# An antibody against a MutT protein

A lysine stood at the start of an exposed loop on our target, offering a positive charge beside an asparagine and a run of small residues. The target was the protein annotated as DNA mismatch repair protein MutT from Candidatus Uhrbacteria, and the binder was an antibody Fv.

The target sequence: MNEEVRQQFYVGVNVALFRGGKLLLGLRKNVAGAGTWGLPGGHLESKEKLVDAARRELSEETGLKPEKLTFINLTNNSQDEKHYLQIAFRADGVEGEAEICEPDCCSTWQWFSTSELPEDIFPPHAAHIAAIIAEEVYRES

The starting antibody: VH: EVQLVESGAEVKKPGSSVKVSCKASGGTSDSYAITWVRQAPGQGLEWVGGFESEFDTANYAQKFQGRVTITADESTSTAYMELTSLTSEDTAVYYCARFDYETNDGFGPWGQGTLVTVSS VL: DIQLTQSPSSLSASVGDRVTITCQASQDVYDVLNWYQQKPGKAPNLLIYDADKLYTGVPSRFRGSGSGTDFTFTISSLQPEDIATYYCQQLATTRYTFGQGTRLEIK

In silico complex, binder last:
Amino acid sequence: MNEEVRQQFYVGVNVALFRGGKLLLGLRKNVAGAGTWGLPGGHLESKEKLVDAARRELSEETGLKPEKLTFINLTNNSQDEKHYLQIAFRADGVEGEAEICEPDCCSTWQWFSTSELPEDIFPPHAAHIAAIIAEEVYRES
Amino acid sequence: EVQLVESGAEVKKPGSSVKVSCKASGGTSDSYAITWVRQAPGQGLEWVGGFESEFDTANYAQKFQGRVTITADESTSTAYMELTSLTSEDTAVYYCARFDYETNDGFGPWGQGTLVTVSS
Amino acid sequence: DIQLTQSPSSLSASVGDRVTITCQASQDVYDVLNWYQQKPGKAPNLLIYDADKLYTGVPSRFRGSGSGTDFTFTISSLQPEDIATYYCQQLATTRYTFGQGTRLEIK
Repeated sequence: MNEEVRQQFYVGVNVALFRGGKLLLGLRKNVAGAGTWGLPGGHLESKEKLVDAARRELSEETGLKPEKLTFINLTNNSQDEKHYLQIAFRADGVEGEAEICEPDCCSTWQWFSTSELPEDIFPPHAAHIAAIIAEEVYRES
Repeated sequence: EVQLVESGAEVKKPGSSVKVSCKASGGTSDSYAITWVRQAPGQGLEWVGGFESEFDTANYAQKFQGRVTITADESTSTAYMELTSLTSEDTAVYYCARFDYETNDGFGPWGQGTLVTVSS
Repeated sequence: DIQLTQSPSSLSASVGDRVTITCQASQDVYDVLNWYQQKPGKAPNLLIYDADKLYTGVPSRFRGSGSGTDFTFTISSLQPEDIATYYCQQLATTRYTFGQGTRLEIK
């Protein structure tokens, strides 16, 4: 480790929203990971509580507001080019339909059966989504 | 403002390989995609593959899977496409294009094209 | 891989005519479809992105519309400089594909 640079890694906070056995995913466009499907979510901001990041990202991207957010998984993505910790909250008590609140970088929100996920998953979320569906609290990818 | 310059025309024998380069100059971003597209004489555009810088990953058209490798060297702002086991059907102009996610609304600019001729 | 089928494969029209080209995808590509113009001996140029958005600097006579599997590209009043081949491209998956092209000629 360089004495002048502290080791850094990234924190993603994501929302697992289930309805009728289906998981909500969004199609990325015009950004890194274009053509792949990912969870609602984004980077943890400085001094932000994890649950607040989950609520903020869900609202900003979909307009949805949960009654409850429950921590369900941490995935350590140590194998990726950028080292992410991916943290998931399950959203409960959500009414209404997801809106495309960021239309320049998201094409659509769709519900996928957990047994029939799309072929192209956003790489930082691939092991994370698998762990969420397997109901694992912790995964090393 | 960003410009792409491809390597020069090549004449290759069947069974050999070719590696085409695509160098970006000007103000570039480190969050981008590269696409490689070819066009045989008198034919339409055919997507060969692409590269996603953020994840250092490449994706290839099914037709080329196993014969093509796309890489990038960020220190020189140069992407490469290598195609192996060449046949006369690979004779084409090979174009690269770049999508800088922070500054562009789509793929552009495009390189000038590299003619690869495969003949015995 | 997603197949894109353009219609017609070629057409001739007069200056001032409205020209319409269609692109049909073998599966849902949502709004993630681009249109390109390619003039002889030149690289393609982007005209329309995300189905209906005009790329910077492109004349307003070019228009795109559609979503899902059926898309349309229109030139409202054909100009002599519009002689070219036009291609649609989908970017809804990580394996981008092109339509076979539509060659446009001026009568």

Every structure you will hear about, and every gain, loss or tie, came from computation rather than measurement. Numbering ran sequentially along each chain. Our lysine was K29, initially paired with light-chain D31 and D50. Each variant was compared with the parent sequence, the best design up to that point.

## CDR-H2 and the target's K82

Here was the call for heavy-chain E54Y with light-chain V32L: predicted binding was sharply down. E54 had packed against the target's A32 and K82, forming a salt bridge with the lysine, while V32 had grazed L27, K29 and S107. The variant could not be placed reliably, and neither mutation could be blamed alone.

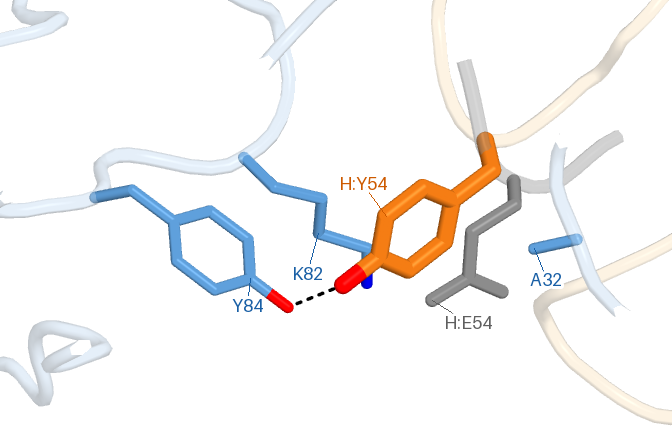
Heavy-chain E54Y by the target's A32, K82 and Y84, with the old side chain gray, the new one orange and target residues blue. Here and below, any dashes link polar atoms that lie close in one sampled model; the discussion ignores those that don't recur across predictions.

Let's talk about heavy-chain E54R by itself. It badly hurt predicted binding, again leaving no trustworthy pose. A long, positive side chain was plausibly a poor neighbor for the target's K82.

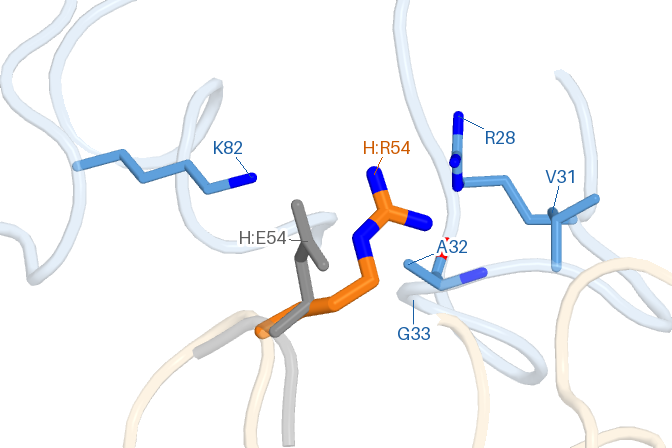
Heavy-chain E54R laid onto the earlier pose, near the target's R28, A32 and K82.

## Around the target's N30–A34 loop

Where heavy-chain D105S and G106Q were made together, modelled affinity climbed. Position 105 had no steady contact before or after, but the new glutamine hydrogen-bonded to the target's N30, which glycine had not reached. Light-chain Y96 also gained a hydrogen bond to the target's A34 backbone. Amides pair well, so Q106 may have helped, though it was never tested alone. Both mutations entered the parent sequence.

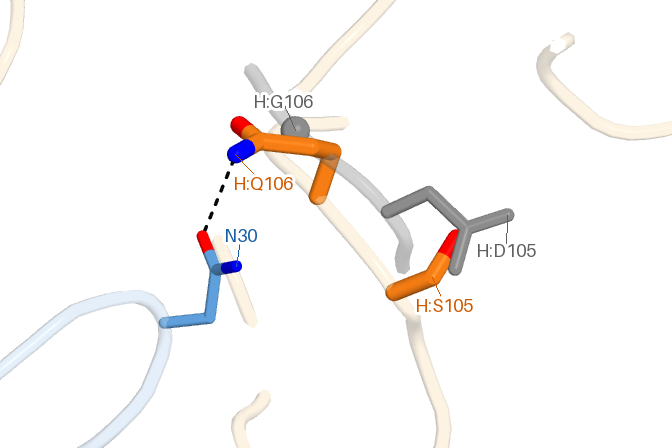
Heavy-chain G106Q and D105S with the target's N30.

Expected affinity after heavy-chain E52Y was reduced. The glutamate had brushed the target's A32 and G33, and the tyrosine only brushed G33 and A34. Elsewhere, heavy-chain E54 gained packing on K82 and light-chain Y30 a hydrogen bond to Q110, so the contacts did not explain the loss.

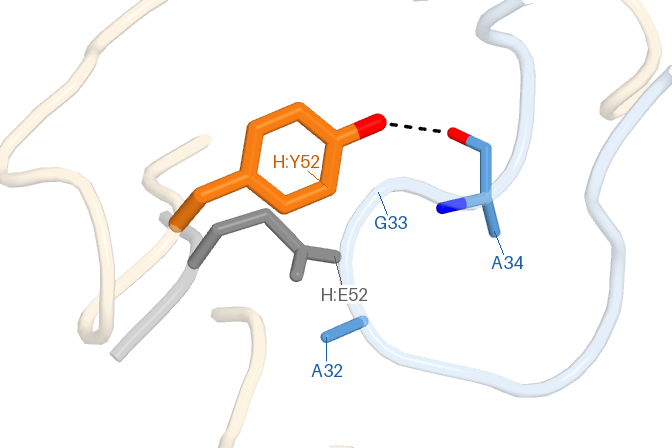
Heavy-chain E52Y beside the target's A32, G33 and A34.

For light-chain V32H with T94D, the call was a steep fall in computed binding. T94 had packed against and hydrogen-bonded to the target's D120. Now the antibody sat differently, with H32 skimming the target's F18 and D92, and D94 skimming G20, G21 and S113. An aspartate facing D120 might have been repelled, but the histidine could also have been responsible.

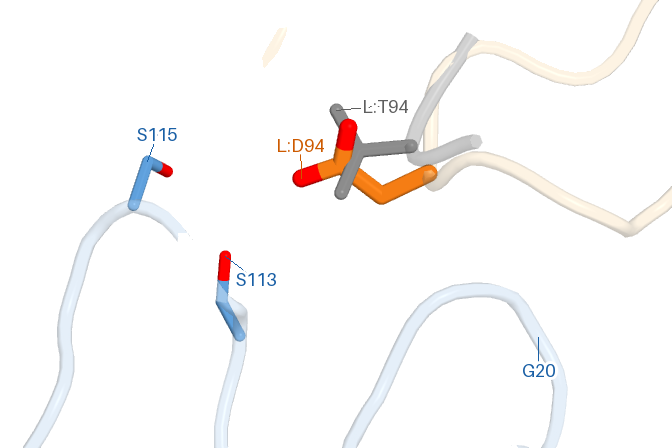
Light-chain T94D, with the old binder laid onto the new pose, near the target's G20, S113 and S115.

Now take heavy-chain S105T. It made little difference to predicted binding. Serine had lacked a steady contact, and threonine only grazed the target's N30. The hydrogen bond from light-chain Y96 to A34 disappeared, suggesting that it was dispensable. The parent sequence kept serine.

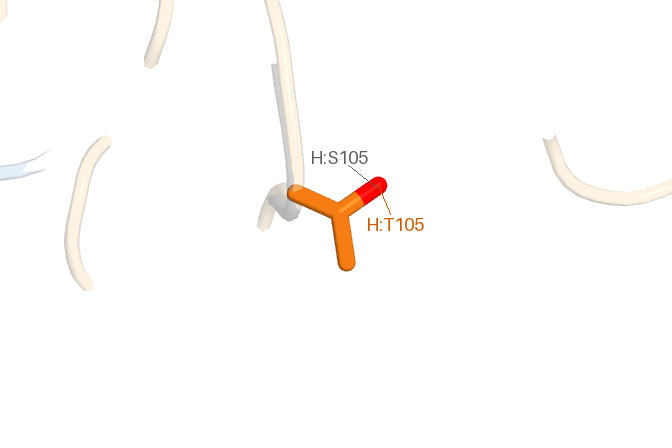
Heavy-chain S105T, with no target residue close enough to be drawn.

With heavy-chain Y101W, modelled affinity was roughly preserved. Either aromatic side chain lay against the target's N30, V31 and A32. Heavy-chain E52 gained packing on A32, while F99 and Q106 of that chain lost their contacts with N30. The larger ring seemed an even trade, and tyrosine stayed.

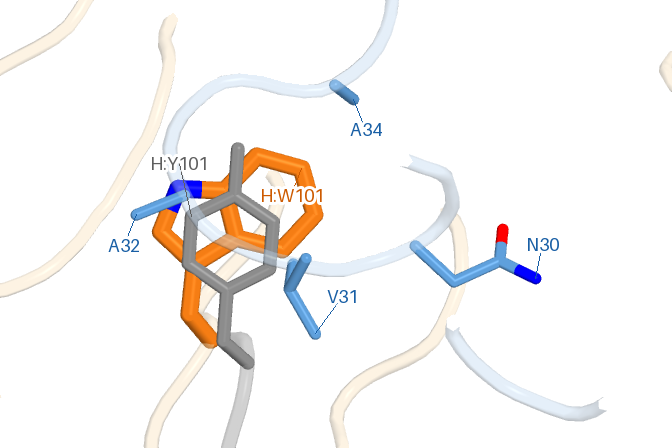
Heavy-chain Y101W against the target's N30, V31, A32 and A34.

## The light chain at the target's K29 and L27

Computed affinity after light-chain D50H was greatly reduced. In CDR-L2, the aspartate had packed on the target's K29, formed a salt bridge with it and hydrogen-bonded to N30. Histidine touched both residues but made neither bond. Being mostly uncharged, it probably could not replace a carboxylate.

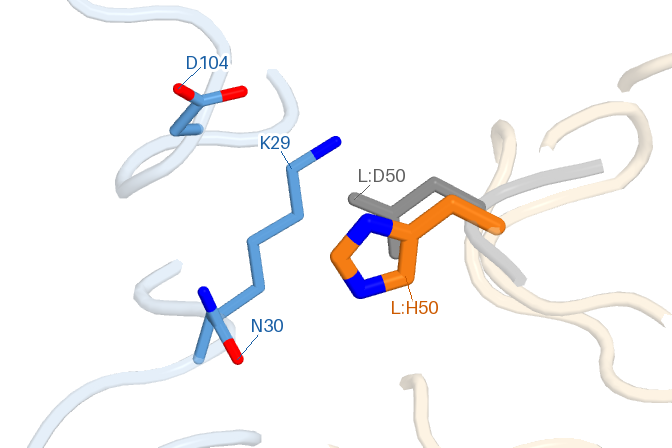
Light-chain D50H with the target's K29, N30 and D104.

The prediction for light-chain Y30L was that binding went far down. This CDR-L1 tyrosine had spread across the target's L27, W37 and T108. Leucine retained only T108, and light-chain D31 lost its hydrogen bond to S107. Being hydrophobic was apparently not enough without the ring's reach.

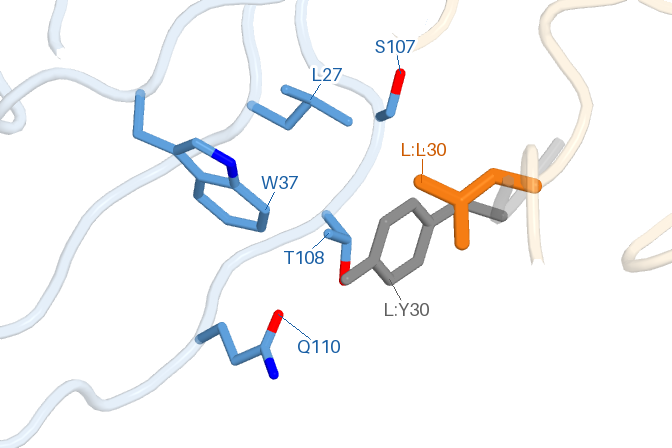
Light-chain Y30L among the target's L27, W37, S107, T108 and Q110.

## CDR-H2 at the target's F122–P124 patch and K82

Let's turn to heavy-chain F55P. It severely damaged predicted binding. The phenylalanine had rested on the target's A32, G33, F122, P123 and P124, a largely nonpolar surface suited to an aromatic ring. With proline, no dependable pose emerged. Losing the ring and constraining the backbone could both have contributed.

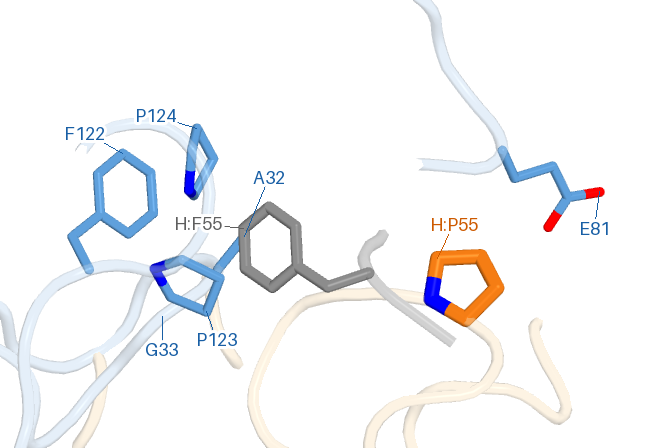
Heavy-chain F55P laid onto the earlier pose, by the target's A32, G33 and F122–P124.

When heavy-chain E54R was made in the current parent sequence, expected affinity dropped steeply. The glutamate's packing on A32 and salt bridge with K82 were gone. Arginine packed against and hydrogen-bonded to the target's Y84, but also came close to R28. That meeting of positive charges likely added to the cost.

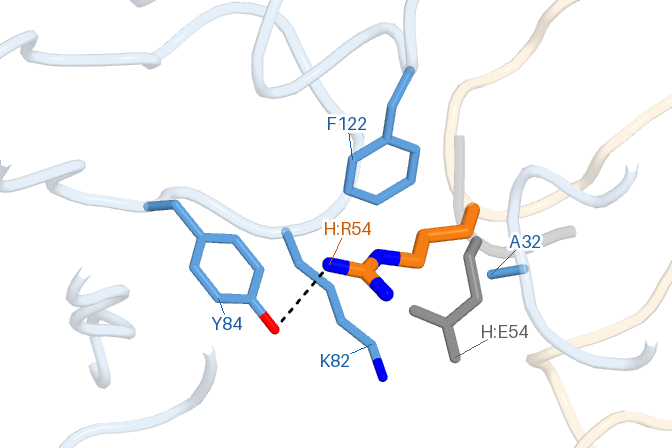
Heavy-chain E54R near the target's A32, K82, Y84 and F122.

Modelled affinity after heavy-chain F55M with light-chain D50Y was much reduced. Methionine held the target's F122, P123 and P124 but gave up A32 and G33. Tyrosine packed on K29 and N30 and hydrogen-bonded to the N30 backbone, without the salt bridge. That echoed D50H, although the two mutations' shares could not be separated.

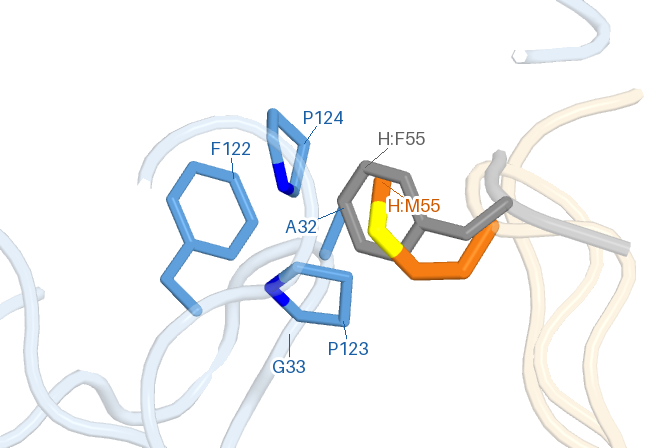
Heavy-chain F55M with the target's A32, G33 and F122–P124.

Here was the call for heavy-chain E54D: predicted binding was essentially flat. The shorter acid still packed on the target's A32 but no longer bridged to K82. So the bridge itself appeared optional, and arginine's problem was more likely its charge or bulk. Glutamate remained in the parent sequence.

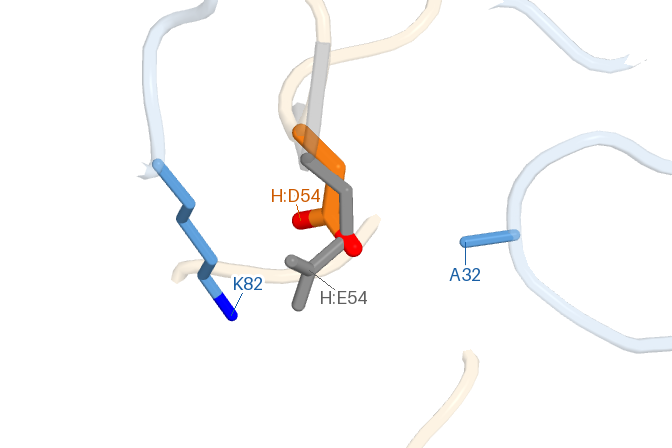
Heavy-chain E54D beside the target's A32 and K82.

## CDR-H3 and the light-chain loops

Consider heavy-chain Y101L. It hurt computed binding. Leucine kept the target's V31 and A32 but lost N30. Heavy-chain E52 gained packing on A32, while the hydrogen bonds from heavy-chain Q106 to N30 and light-chain Y96 to A34 vanished. Since tryptophan had been tolerated, a broad ring covering this loop seemed to be what mattered.

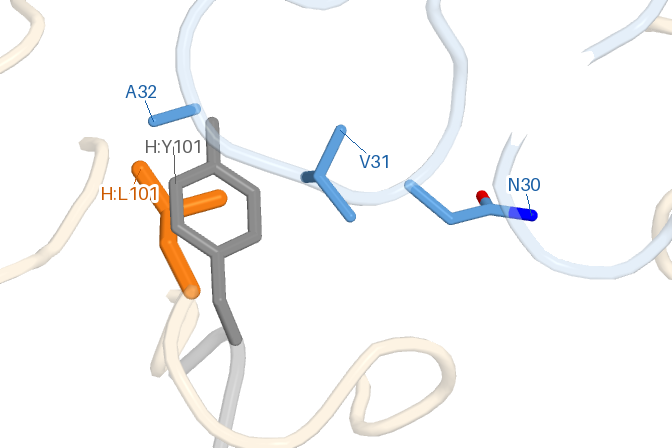
Heavy-chain Y101L against the target's N30, V31 and A32.

Where light-chain A92V was made, predicted affinity rose. Both alanine and valine only grazed the target's L27 and G35, but their neighbors shifted. Light-chain Y30 exchanged W37 for packing on S107 and a hydrogen bond to Q110, and heavy-chain E52 settled against A32. Light-chain D31 lost its bond to S107, and D50 its packing on K29. Valine may have helped seat the loops, though the contacts gave no clear reason. It joined the parent sequence.

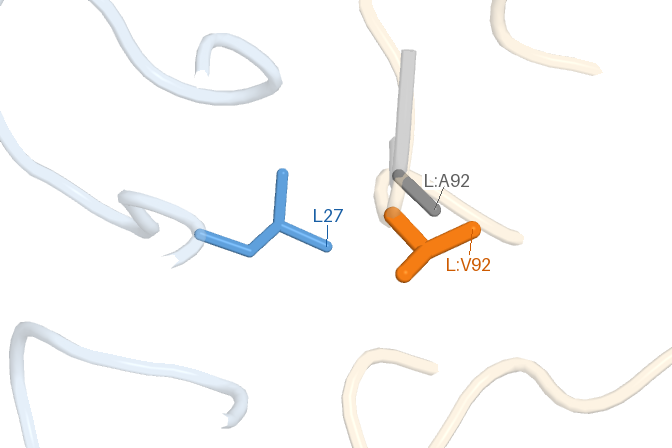
Light-chain A92V beside the target's L27.

Expected affinity after heavy-chain S53A with light-chain Y30S was sharply reduced. Position 53 went from no steady contact to brushing the target's E81. Serine at 30 merely grazed S107, giving up tyrosine's packing on L27, S107 and T108 and its bond to Q110. Heavy-chain E54 also lost its packing on A32, and Q106 its bond to N30. Given Y30L, I would suspect the missing ring, but S53A was never tested alone.

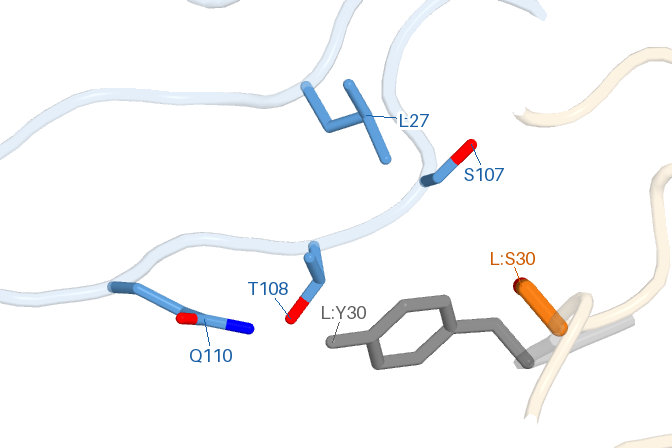
Light-chain Y30S near the target's L27, S107, T108 and Q110.

## The whole interface

The best design carried heavy-chain D105S and G106Q with light-chain A92V. It was predicted to bind better than the starting antibody, through a confidently modelled interface.

Its sequence: VH: EVQLVESGAEVKKPGSSVKVSCKASGGTSDSYAITWVRQAPGQGLEWVGGFESEFDTANYAQKFQGRVTITADESTSTAYMELTSLTSEDTAVYYCARFDYETNSQFGPWGQGTLVTVSS VL: DIQLTQSPSSLSASVGDRVTITCQASQDVYDVLNWYQQKPGKAPNLLIYDADKLYTGVPSRFRGSGSGTDFTFTISSLQPEDIATYYCQQLVTTRYTFGQGTRLEIK

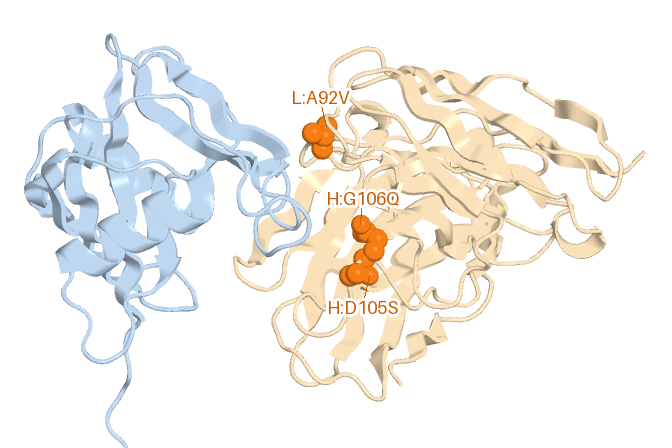
The final complex, with the target pale blue, the binder pale orange and side chains that differ from the start as orange spheres.

So what did this target want? The predictions favored aromatic rings on its exposed surfaces: heavy-chain F55 on F122–P124, tyrosine or tryptophan at heavy-chain 101 along N30–A32, and light-chain Y30 across L27, S107 and T108. They favored an aspartate at light-chain 50 for K29 and N30, with light-chain D31 also pairing with the lysine, and either acid at heavy-chain 54. Valine at light-chain 92 was preferred, as was the heavy-chain pair S105 and Q106, and light-chain T94 kept a hydrogen-bonding partner beside the target's D120.

The predictions argued against trading those rings for smaller side chains, removing the negative charge at light-chain 50, or placing arginine at heavy-chain 54 or tyrosine at heavy-chain 52.